# A nanobody on a bacterial S1 motif domain

The surface covered by this nanobody ran from a pair of short helices, across loops, to neighboring strands, and mixed hydrophobic patches with charged side chains. It belonged to a bacterial S1 motif domain-containing protein, of which this sequence may be just one domain. All structures and outcomes here were computed, and none was tested by experiment.

Target sequence: MKIRRRADQKVDAVVIKYNKHGALASIEEGVAGLVHISEFASEEDLHAKLELGKVYPFVITFFEPKERRMTLKPAA

Starting nanobody: QVQLQESGGGLVQAGGSLRLSCAASGITVSLSRPAWYRQTPGKQRERIAIILGFDRTEYVDSVKGRFTISRDDAKNTMYLQMNSLIPEDTAVYYCNLEQITVPSSREFWGRGTQVTVSS

The predicted pose of the binder on its target:
Amino acid sequence: MKIRRRADQKVDAVVIKYNKHGALASIEEGVAGLVHISEFASEEDLHAKLELGKVYPFVITFFEPKERRMTLKPAA
Amino acid sequence: QVQLQESGGGLVQAGGSLRLSCAASGITVSLSRPAWYRQTPGKQRERIAIILGFDRTEYVDSVKGRFTISRDDAKNTMYLQMNSLIPEDTAVYYCNLEQITVPSSREFWGRGTQVTVSS
């Protein structure tokens, strides 16, 4: 691992999966973050705005390095 | 310690304008999901304005075109500009920030500010 991740950092990521909390987006192999459903008006809005397999810009909103947990917010 | 503090409420005549501010500490507005709610006695608190991902704004029909939600990241503050006020806008207004910590979220609320619109 050569790149440190932190809150407020901008990243591009590919949407790989939906779940009950939102969408998972992968920044690179083995590194993904949750785009929480609260960023959308509904599950339908989430699916319409973040399509599986597509790349979008995000901001890291939270990162826990020990657990490799992060959350992402869609960037404008 | 997260604190949200509303200001700018008060008494205004119908047709007038107010700008509500919500200053945040202990939480970063630009990394959160901002919203404004209002509540009249005996009714449920209603979300009236929100900033969603991709900086999209949404409003309930009753305020659309009259109210504008915004934020100022440098001041860590969110706003509600309220124009063309009518007596039906009389309510306690609350700012709300949702912070996502994985995989859950936490909502934070201001104490509320009274807006009273007289005819």

Residues are numbered sequentially along each chain, without an antibody numbering scheme. Every swap was made in the binder, and each mutant was built on the running best and compared with it. The starting design used all three binding loops: CDR1 lay by the target's Asp8, Thr61 and Lys73, CDR2 reached from its helices to Pro74, and CDR3 met its His36 and Thr71.

## CDR1 and the patch around Pro74

The first mutant changed serine 32 to valine, at a CDR1 position whose backbone hydrogen-bonded to the target's Lys73. The swap was computed to be neutral and was not kept. Val32 held no steady contact and the binder's Leu52 lost its packing, but new contacts with the target's Ala7, Ser38 and Phe40 may have compensated.

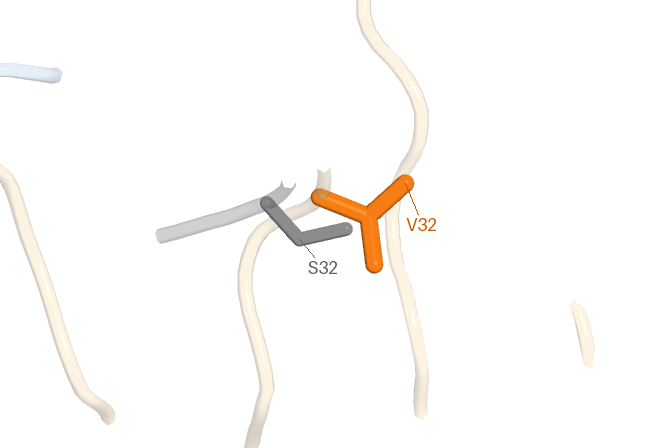
Serine 32 to valine, with no target residue near enough to draw; close-ups show old side chains in gray, new ones in orange and target residues in blue. The close-ups each come from a single predicted structure, whose polar contacts are dashed; the text counts only contacts that most of the models share.

Valine 29 to tyrosine was paired with serine 32 to tryptophan. Val29 had only grazed the target's Lys73, to which Ser32 was hydrogen-bonded. The pair was computed to be strongly unfavorable. No reliable binding pose emerged; two large rings may have crowded CDR1, though neither could be blamed individually.

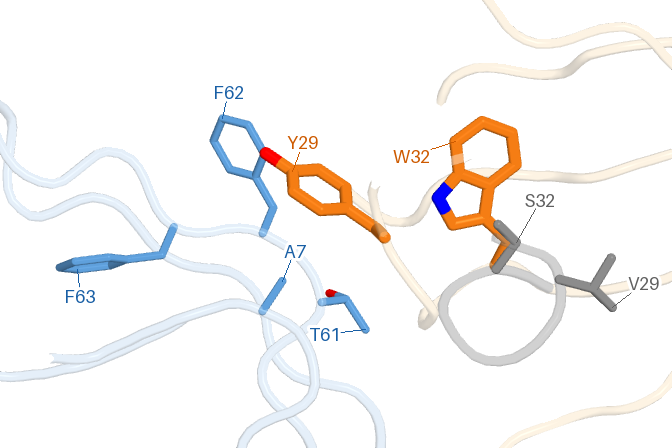
Valine 29 to tyrosine and serine 32 to tryptophan, overlaid on the earlier pose near the target's Ala7, Thr61, Phe62 and Phe63.

In CDR2, phenylalanine 54 to tyrosine altered a residue that rested on the target's Leu50, Pro74 and Ala75 and shared a backbone hydrogen bond with Pro74. This was computed to be unfavorable, and the complex could not be placed with confidence. Tyrosine adds only a hydroxyl, so this greasy patch may have lacked room or a polar partner for it.

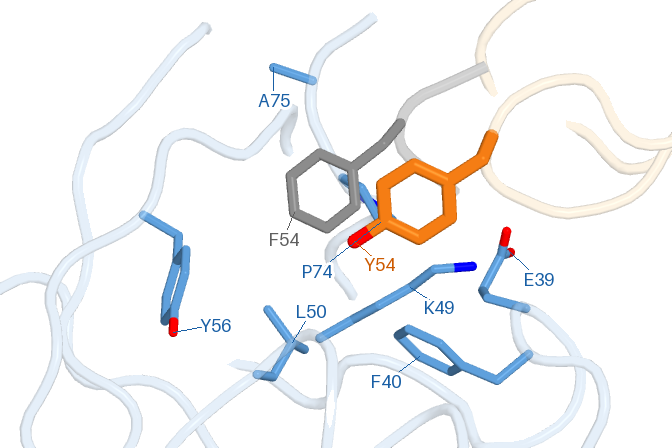
Phenylalanine 54 to tyrosine, near the target's Leu50, Tyr56, Pro74 and Ala75.

## CDR3 and the strands around Thr71

The next swap was valine 102 to proline, where the valine had leaned on the target's Thr71. It was computed to be strongly favorable and became the running best. Pro102 retained that contact, reached the target's Phe62 and made a backbone hydrogen bond to its Arg69. Proline packs well against aromatic rings and restricts the backbone, so it probably both filled the site and steadied the loop.

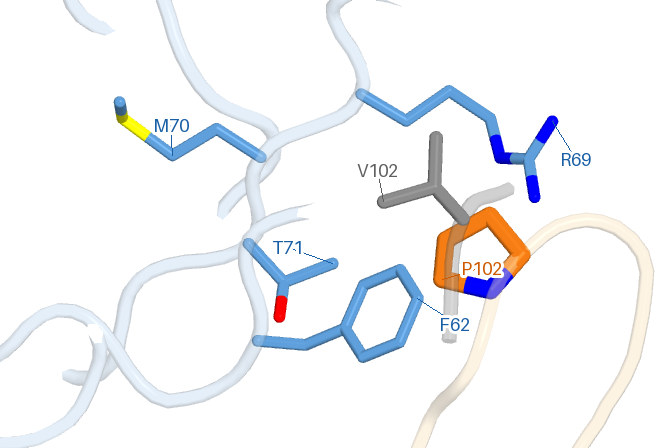
Valine 102 to proline, with the target's Phe62, Arg69, Met70 and Thr71.

Isoleucine 100 to valine came together with proline 103 to aspartate. Ile100 had lain against the target's His36, while Pro103 had no lasting partner. The mutant was computed to be favorable, and both swaps were carried forward. Val100 stayed on His36 and added a backbone hydrogen bond to the target's Thr71. Asp103 formed a salt bridge with the target's Arg69, which lost its bond to Pro102. Either new interaction could have supplied the gain.

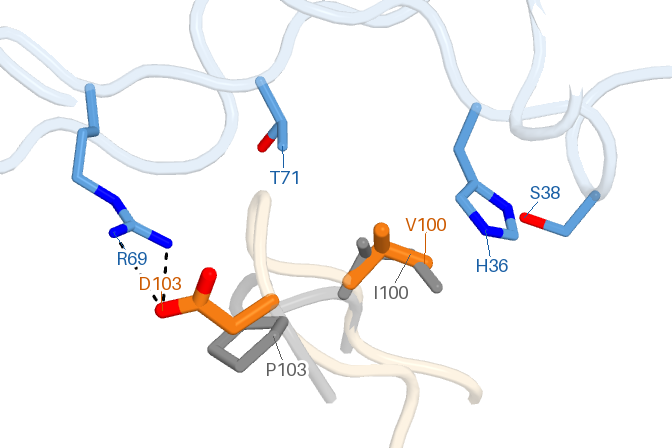
Isoleucine 100 to valine and proline 103 to aspartate, with the target's His36, Ser38, Arg69 and Thr71.

Glutamate 98 to leucine replaced a side chain that merely brushed the target's Ser38. Computed to be strongly favorable, it joined the running best. The contacts did not explain why: Leu98 touched Ser38 just as lightly, and the binder's Ser32 lost its bond to Lys73. Removing a partly buried charge, or improving the loop's own packing, might have been responsible.

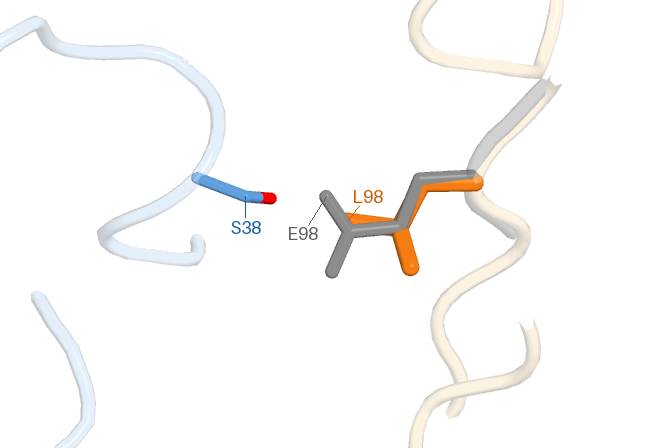
Glutamate 98 to leucine, beside the target's Ser38.

## The helices and the edge by Asp8

Arginine 56 to tyrosine was combined with aspartate 103 to glycine. In CDR2, Arg56 had formed a salt bridge with the target's Asp45, hydrogen-bonded to its Glu39 backbone and lain along its Lys49 despite their like charges. Asp103 had paired with the target's Arg69. The result was computed to be strongly unfavorable, with no dependable pose. Losing salt bridges in two loops at once was a plausible cause.

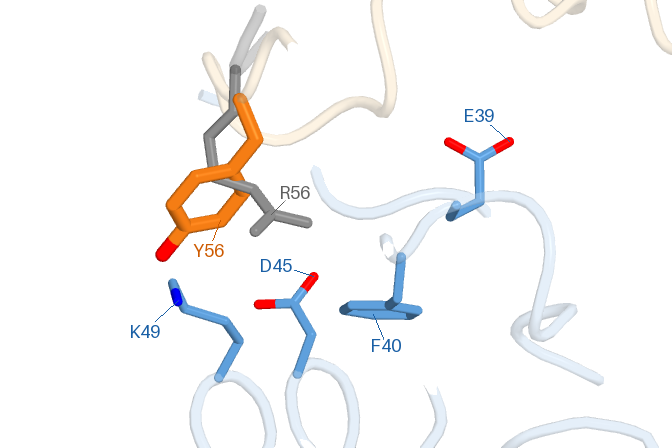
Arginine 56 to tyrosine, overlaid on the earlier pose near the target's Glu39, Phe40, Asp45 and Lys49.

Phenylalanine 54 to isoleucine changed a ring that by now contacted the target's Leu50, Tyr56 and Pro74. This single swap was computed to be strongly unfavorable. Ile54 reached only Pro74 and Ala75 and lost the backbone bond to Pro74, while the binder's Asp55 and Arg56 also gave up contacts. A shorter, branched side chain apparently could not span the patch and seat the loop.

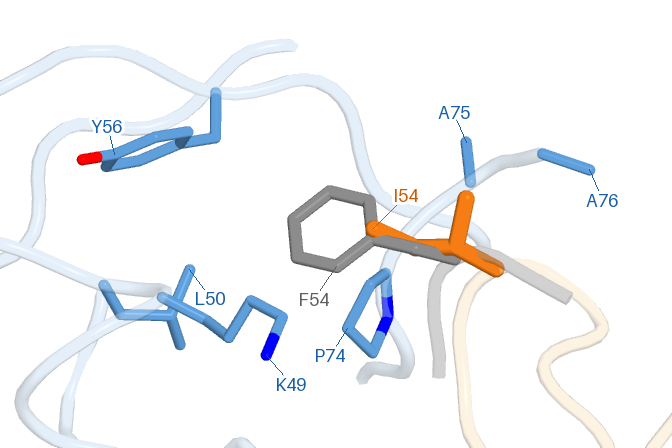
Phenylalanine 54 to isoleucine, with the target's Leu50, Tyr56, Pro74 and Ala75.

Another mutant joined leucine 31 to aspartate with serine 32 to histidine. Leu31 had nestled against the target's Asp8 and Thr61, and Ser32 was by then only skimming Lys73. Together they were computed to be strongly unfavorable. Asp31 kept only Thr61, His32 gained nothing, and the binder's Phe54 lost its Tyr56 contact and its bond to Pro74. Repulsion between Asp31 and the target's Asp8 may have shifted the binder.

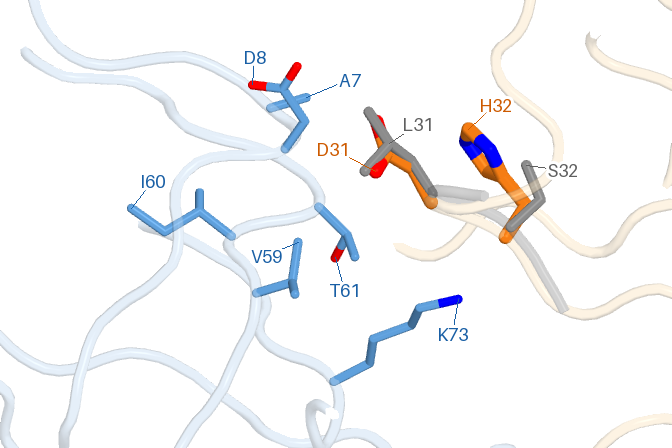
Leucine 31 to aspartate and serine 32 to histidine, near the target's Asp8, Thr61 and Lys73.

Arginine 56 to proline was tested alone, replacing the partner of the target's Glu39, Asp45 and Lys49. It was computed to be strongly unfavorable. Pro56 hardly reached Lys49, and the binder's Phe54 picked up the target's Phe40 and Lys49 but lost its bond to Pro74. Proline removed the arginine's polar links and probably distorted CDR2 too.

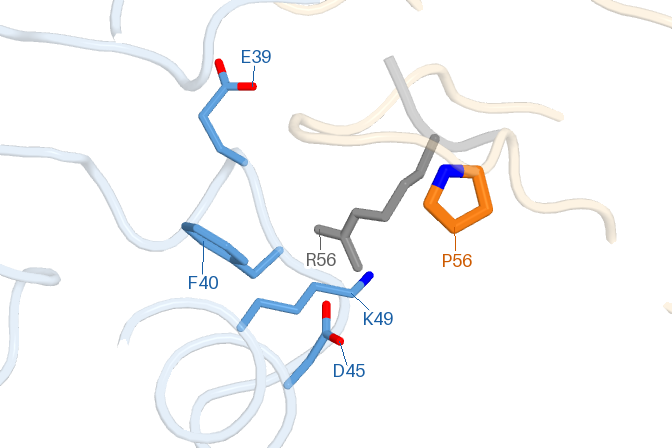
Arginine 56 to proline, with the target's Glu39, Phe40, Asp45 and Lys49.

Arginine 56 to glutamate reversed the charge facing the target's Asp45 and Lys49, while valine 100 to glycine removed the side chain on its His36. The combination was computed to be unfavorable. Glu56 formed a salt bridge with Lys49 in place of the links to Asp45 and Glu39. Gly100 kept the backbone bond to Thr71, but CDR3 lost packing on His36, Met70 and part of Phe62. The new bridge and small gains elsewhere seemingly fell short of these losses.

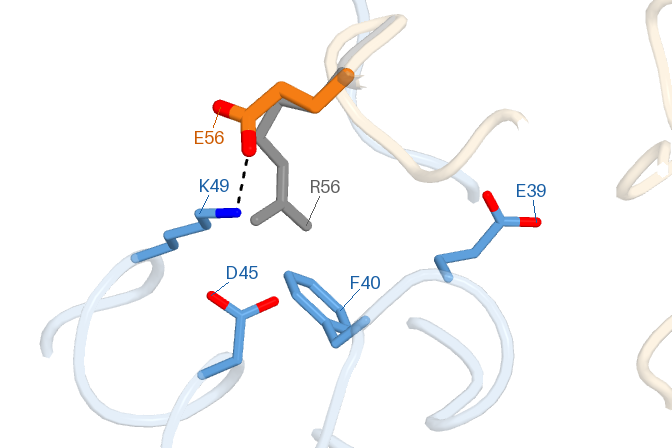
Arginine 56 to glutamate, with the target's Glu39, Phe40, Asp45 and Lys49.

Serine 30 to glutamate accompanied leucine 52 to phenylalanine. Ser30 had bonded to the target's Lys73 through its backbone, and Leu52 had covered its Glu39, Phe40 and Ala41. The mutant was computed to be about even with the running best, which stayed in place. Both new residues reproduced the old contacts and Ser32 regained its bond to Lys73, suggesting that both sites had spare room.

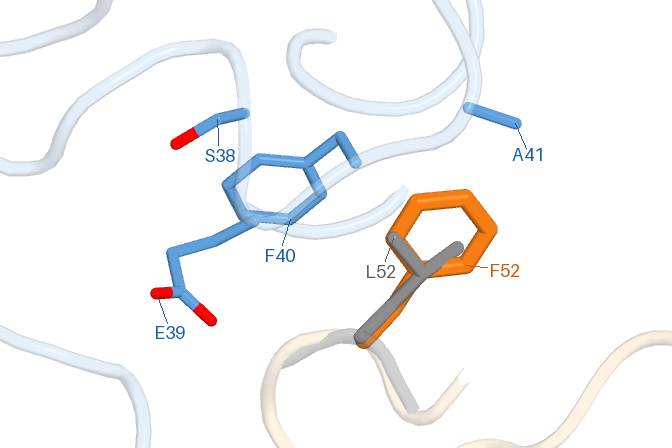
Leucine 52 to phenylalanine, with the target's Ser38, Glu39, Phe40 and Ala41.

Leucine 31 to valine was made with glycine 53 to alanine. Leu31 had touched the target's Asp8 and Thr61, while the Gly53 backbone hydrogen-bonded to its Glu39. These swaps were computed to be strongly unfavorable. Val31 kept the same partners, and Ala53 pressed on Glu39, Phe40 and Pro74, but the bonds from Phe54 to Pro74 and from Arg56 to Glu39 disappeared. The added methyl may have wedged CDR2 away, although it was never tested alone.

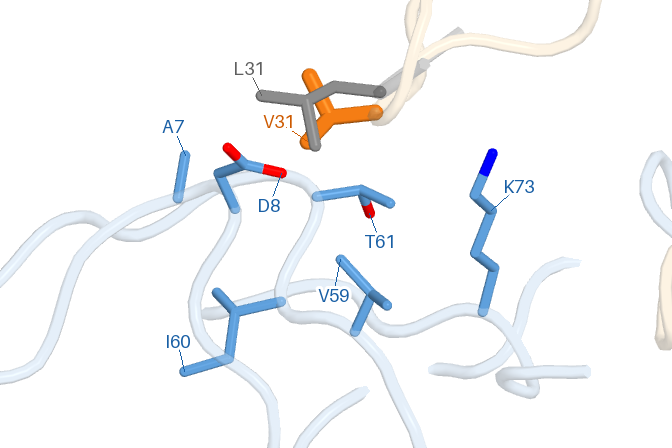
Leucine 31 to valine, near the target's Ala7, Asp8 and Thr61.

## The Leu50 patch and the flanking strands

Phenylalanine 54 to leucine was coupled with leucine 98 to phenylalanine. Phe54 had spanned the target's Leu50, Tyr56 and Pro74, whereas Leu98 had scarcely met its Ser38. The exchange was computed to be unfavorable. Phe98 gained packing on His36 and Ser38, but Leu54, like isoleucine before it, touched only Pro74 and Ala75 and lacked the backbone bond. That retreat was the likelier cause.

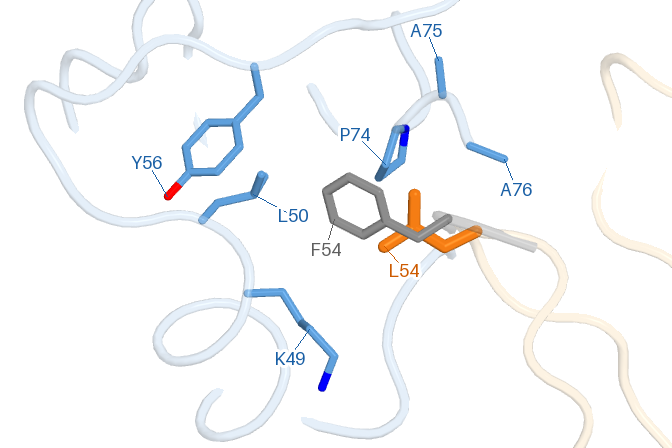
Phenylalanine 54 to leucine, with the target's Leu50, Tyr56, Pro74 and Ala75.

Serine 32 to lysine and aspartate 103 to tyrosine replaced a faint contact with the target's Lys73 and the salt bridge to its Arg69. The net effect was computed to be neutral, and neither swap was retained. Lys32 remained peripheral, while Tyr103 lay against the target's Phe62 and Arg69. Aromatic packing may have stood in for the charge pair.

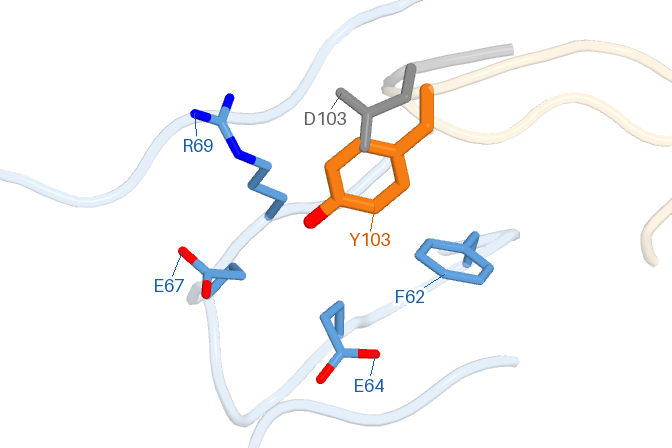
Aspartate 103 to tyrosine, with the target's Phe62, Glu64, Glu67 and Arg69.

Leucine 31 to glutamate was tried with arginine 56 to glutamate, replacing the residues that met the target's Asp8 and Thr61 and its Glu39, Asp45 and Lys49, respectively. This mutant was computed to be unfavorable. Glu31 kept Thr61 and hydrogen-bonded to the Asp8 backbone, but sat near that residue's negative charge. Glu56 again paired with Lys49 instead of Asp45. Either change could have carried the cost.

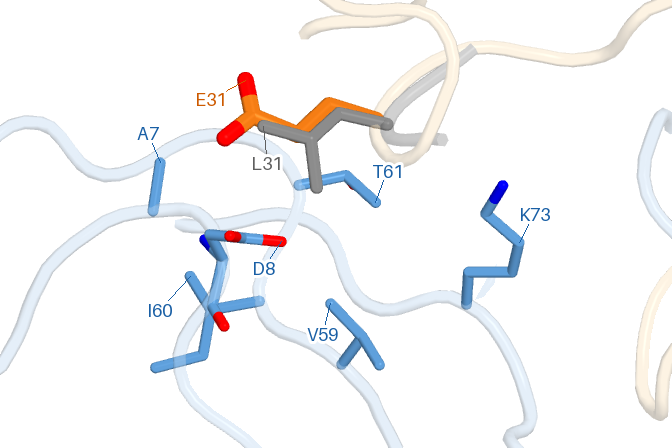
Leucine 31 to glutamate, near the target's Asp8, Thr61 and Lys73.

Serine 30 to asparagine revisited a residue whose backbone bonded to the target's Lys73. It was computed to make no real difference and was not adopted. Asn30 kept that bond and added side-chain hydrogen bonds to Asp8 and Lys73. Such bonds may have gained little because they simply replaced bonds to water.

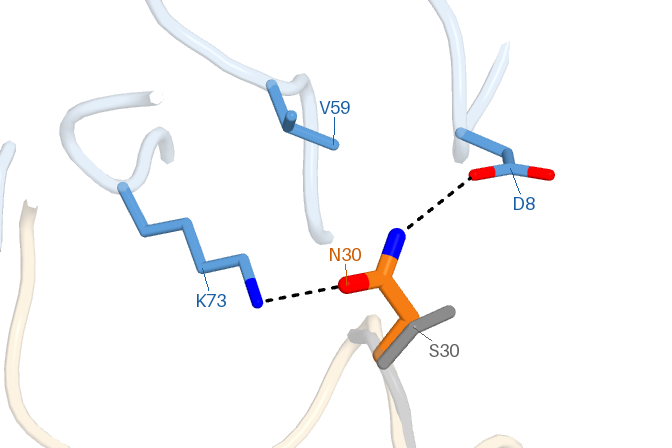
Serine 30 to asparagine, with the target's Asp8, Val59 and Lys73.

Phenylalanine 54 to leucine was also paired with proline 102 to lysine. Phe54 had covered the target's Leu50, Tyr56 and Pro74, and Pro102 now rested on its Phe62, Arg69, Met70 and Thr71. The pair was computed to be strongly unfavorable. Leu54 again withdrew to Pro74 and Ala75, and Lys102 touched only the like-charged Arg69. Two hydrophobic anchors were probably weakened together.

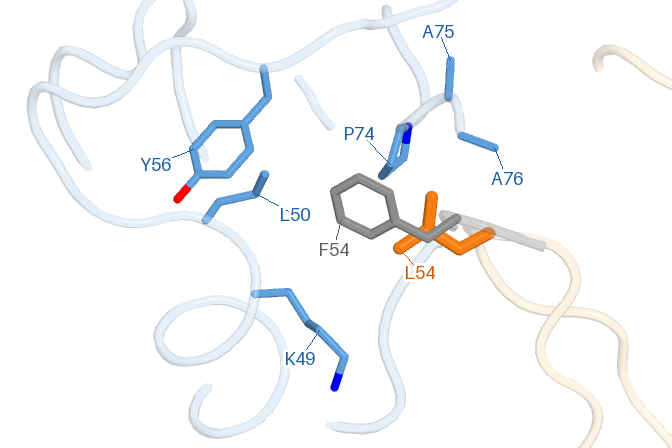
Phenylalanine 54 to leucine, near the target's Leu50, Tyr56, Pro74 and Ala75.

## The whole interface

The overall best carried four swaps, all in CDR3: glutamate 98 to leucine, isoleucine 100 to valine, valine 102 to proline and proline 103 to aspartate. Its interface was confidently predicted and was computed to be far more favorable than the starting one.

Final nanobody: QVQLQESGGGLVQAGGSLRLSCAASGITVSLSRPAWYRQTPGKQRERIAIILGFDRTEYVDSVKGRFTISRDDAKNTMYLQMNSLIPEDTAVYYCNLLQVTPDSSREFWGRGTQVTVSS

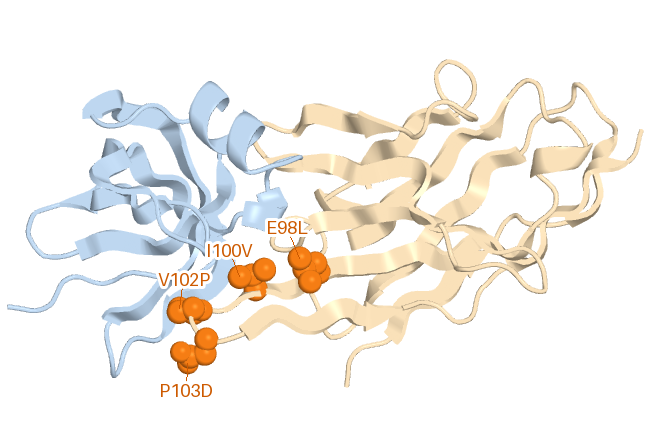
The final complex, with the target in pale blue, the binder in pale orange and side chains that differ from the start as orange spheres.

On the CDR2 side, the predictions favored phenylalanine at binder position 54, over the target's Leu50, Tyr56 and Pro74; tyrosine and aliphatic replacements fared worse. They favored arginine at 56, reaching the target's Asp45 and Glu39, and, less certainly, glycine at 53. Position 52 accepted leucine or phenylalanine.

In CDR3, they favored proline at 102 against the target's Phe62 and Thr71, leucine over glutamate at 98, and a small hydrophobic residue at 100 on its His36. At 103, either aspartate or tyrosine appeared to suit the target's Arg69. In CDR1, leucine remained the preferred choice at 31, while 30 and 32 tolerated several residues without benefit.

The predictions argued against losing the ring at 54 or the arginine at 56. Paired swaps also counseled against crowding CDR1 with large rings, or placing an acid by the target's Asp8 or a lysine by its Arg69.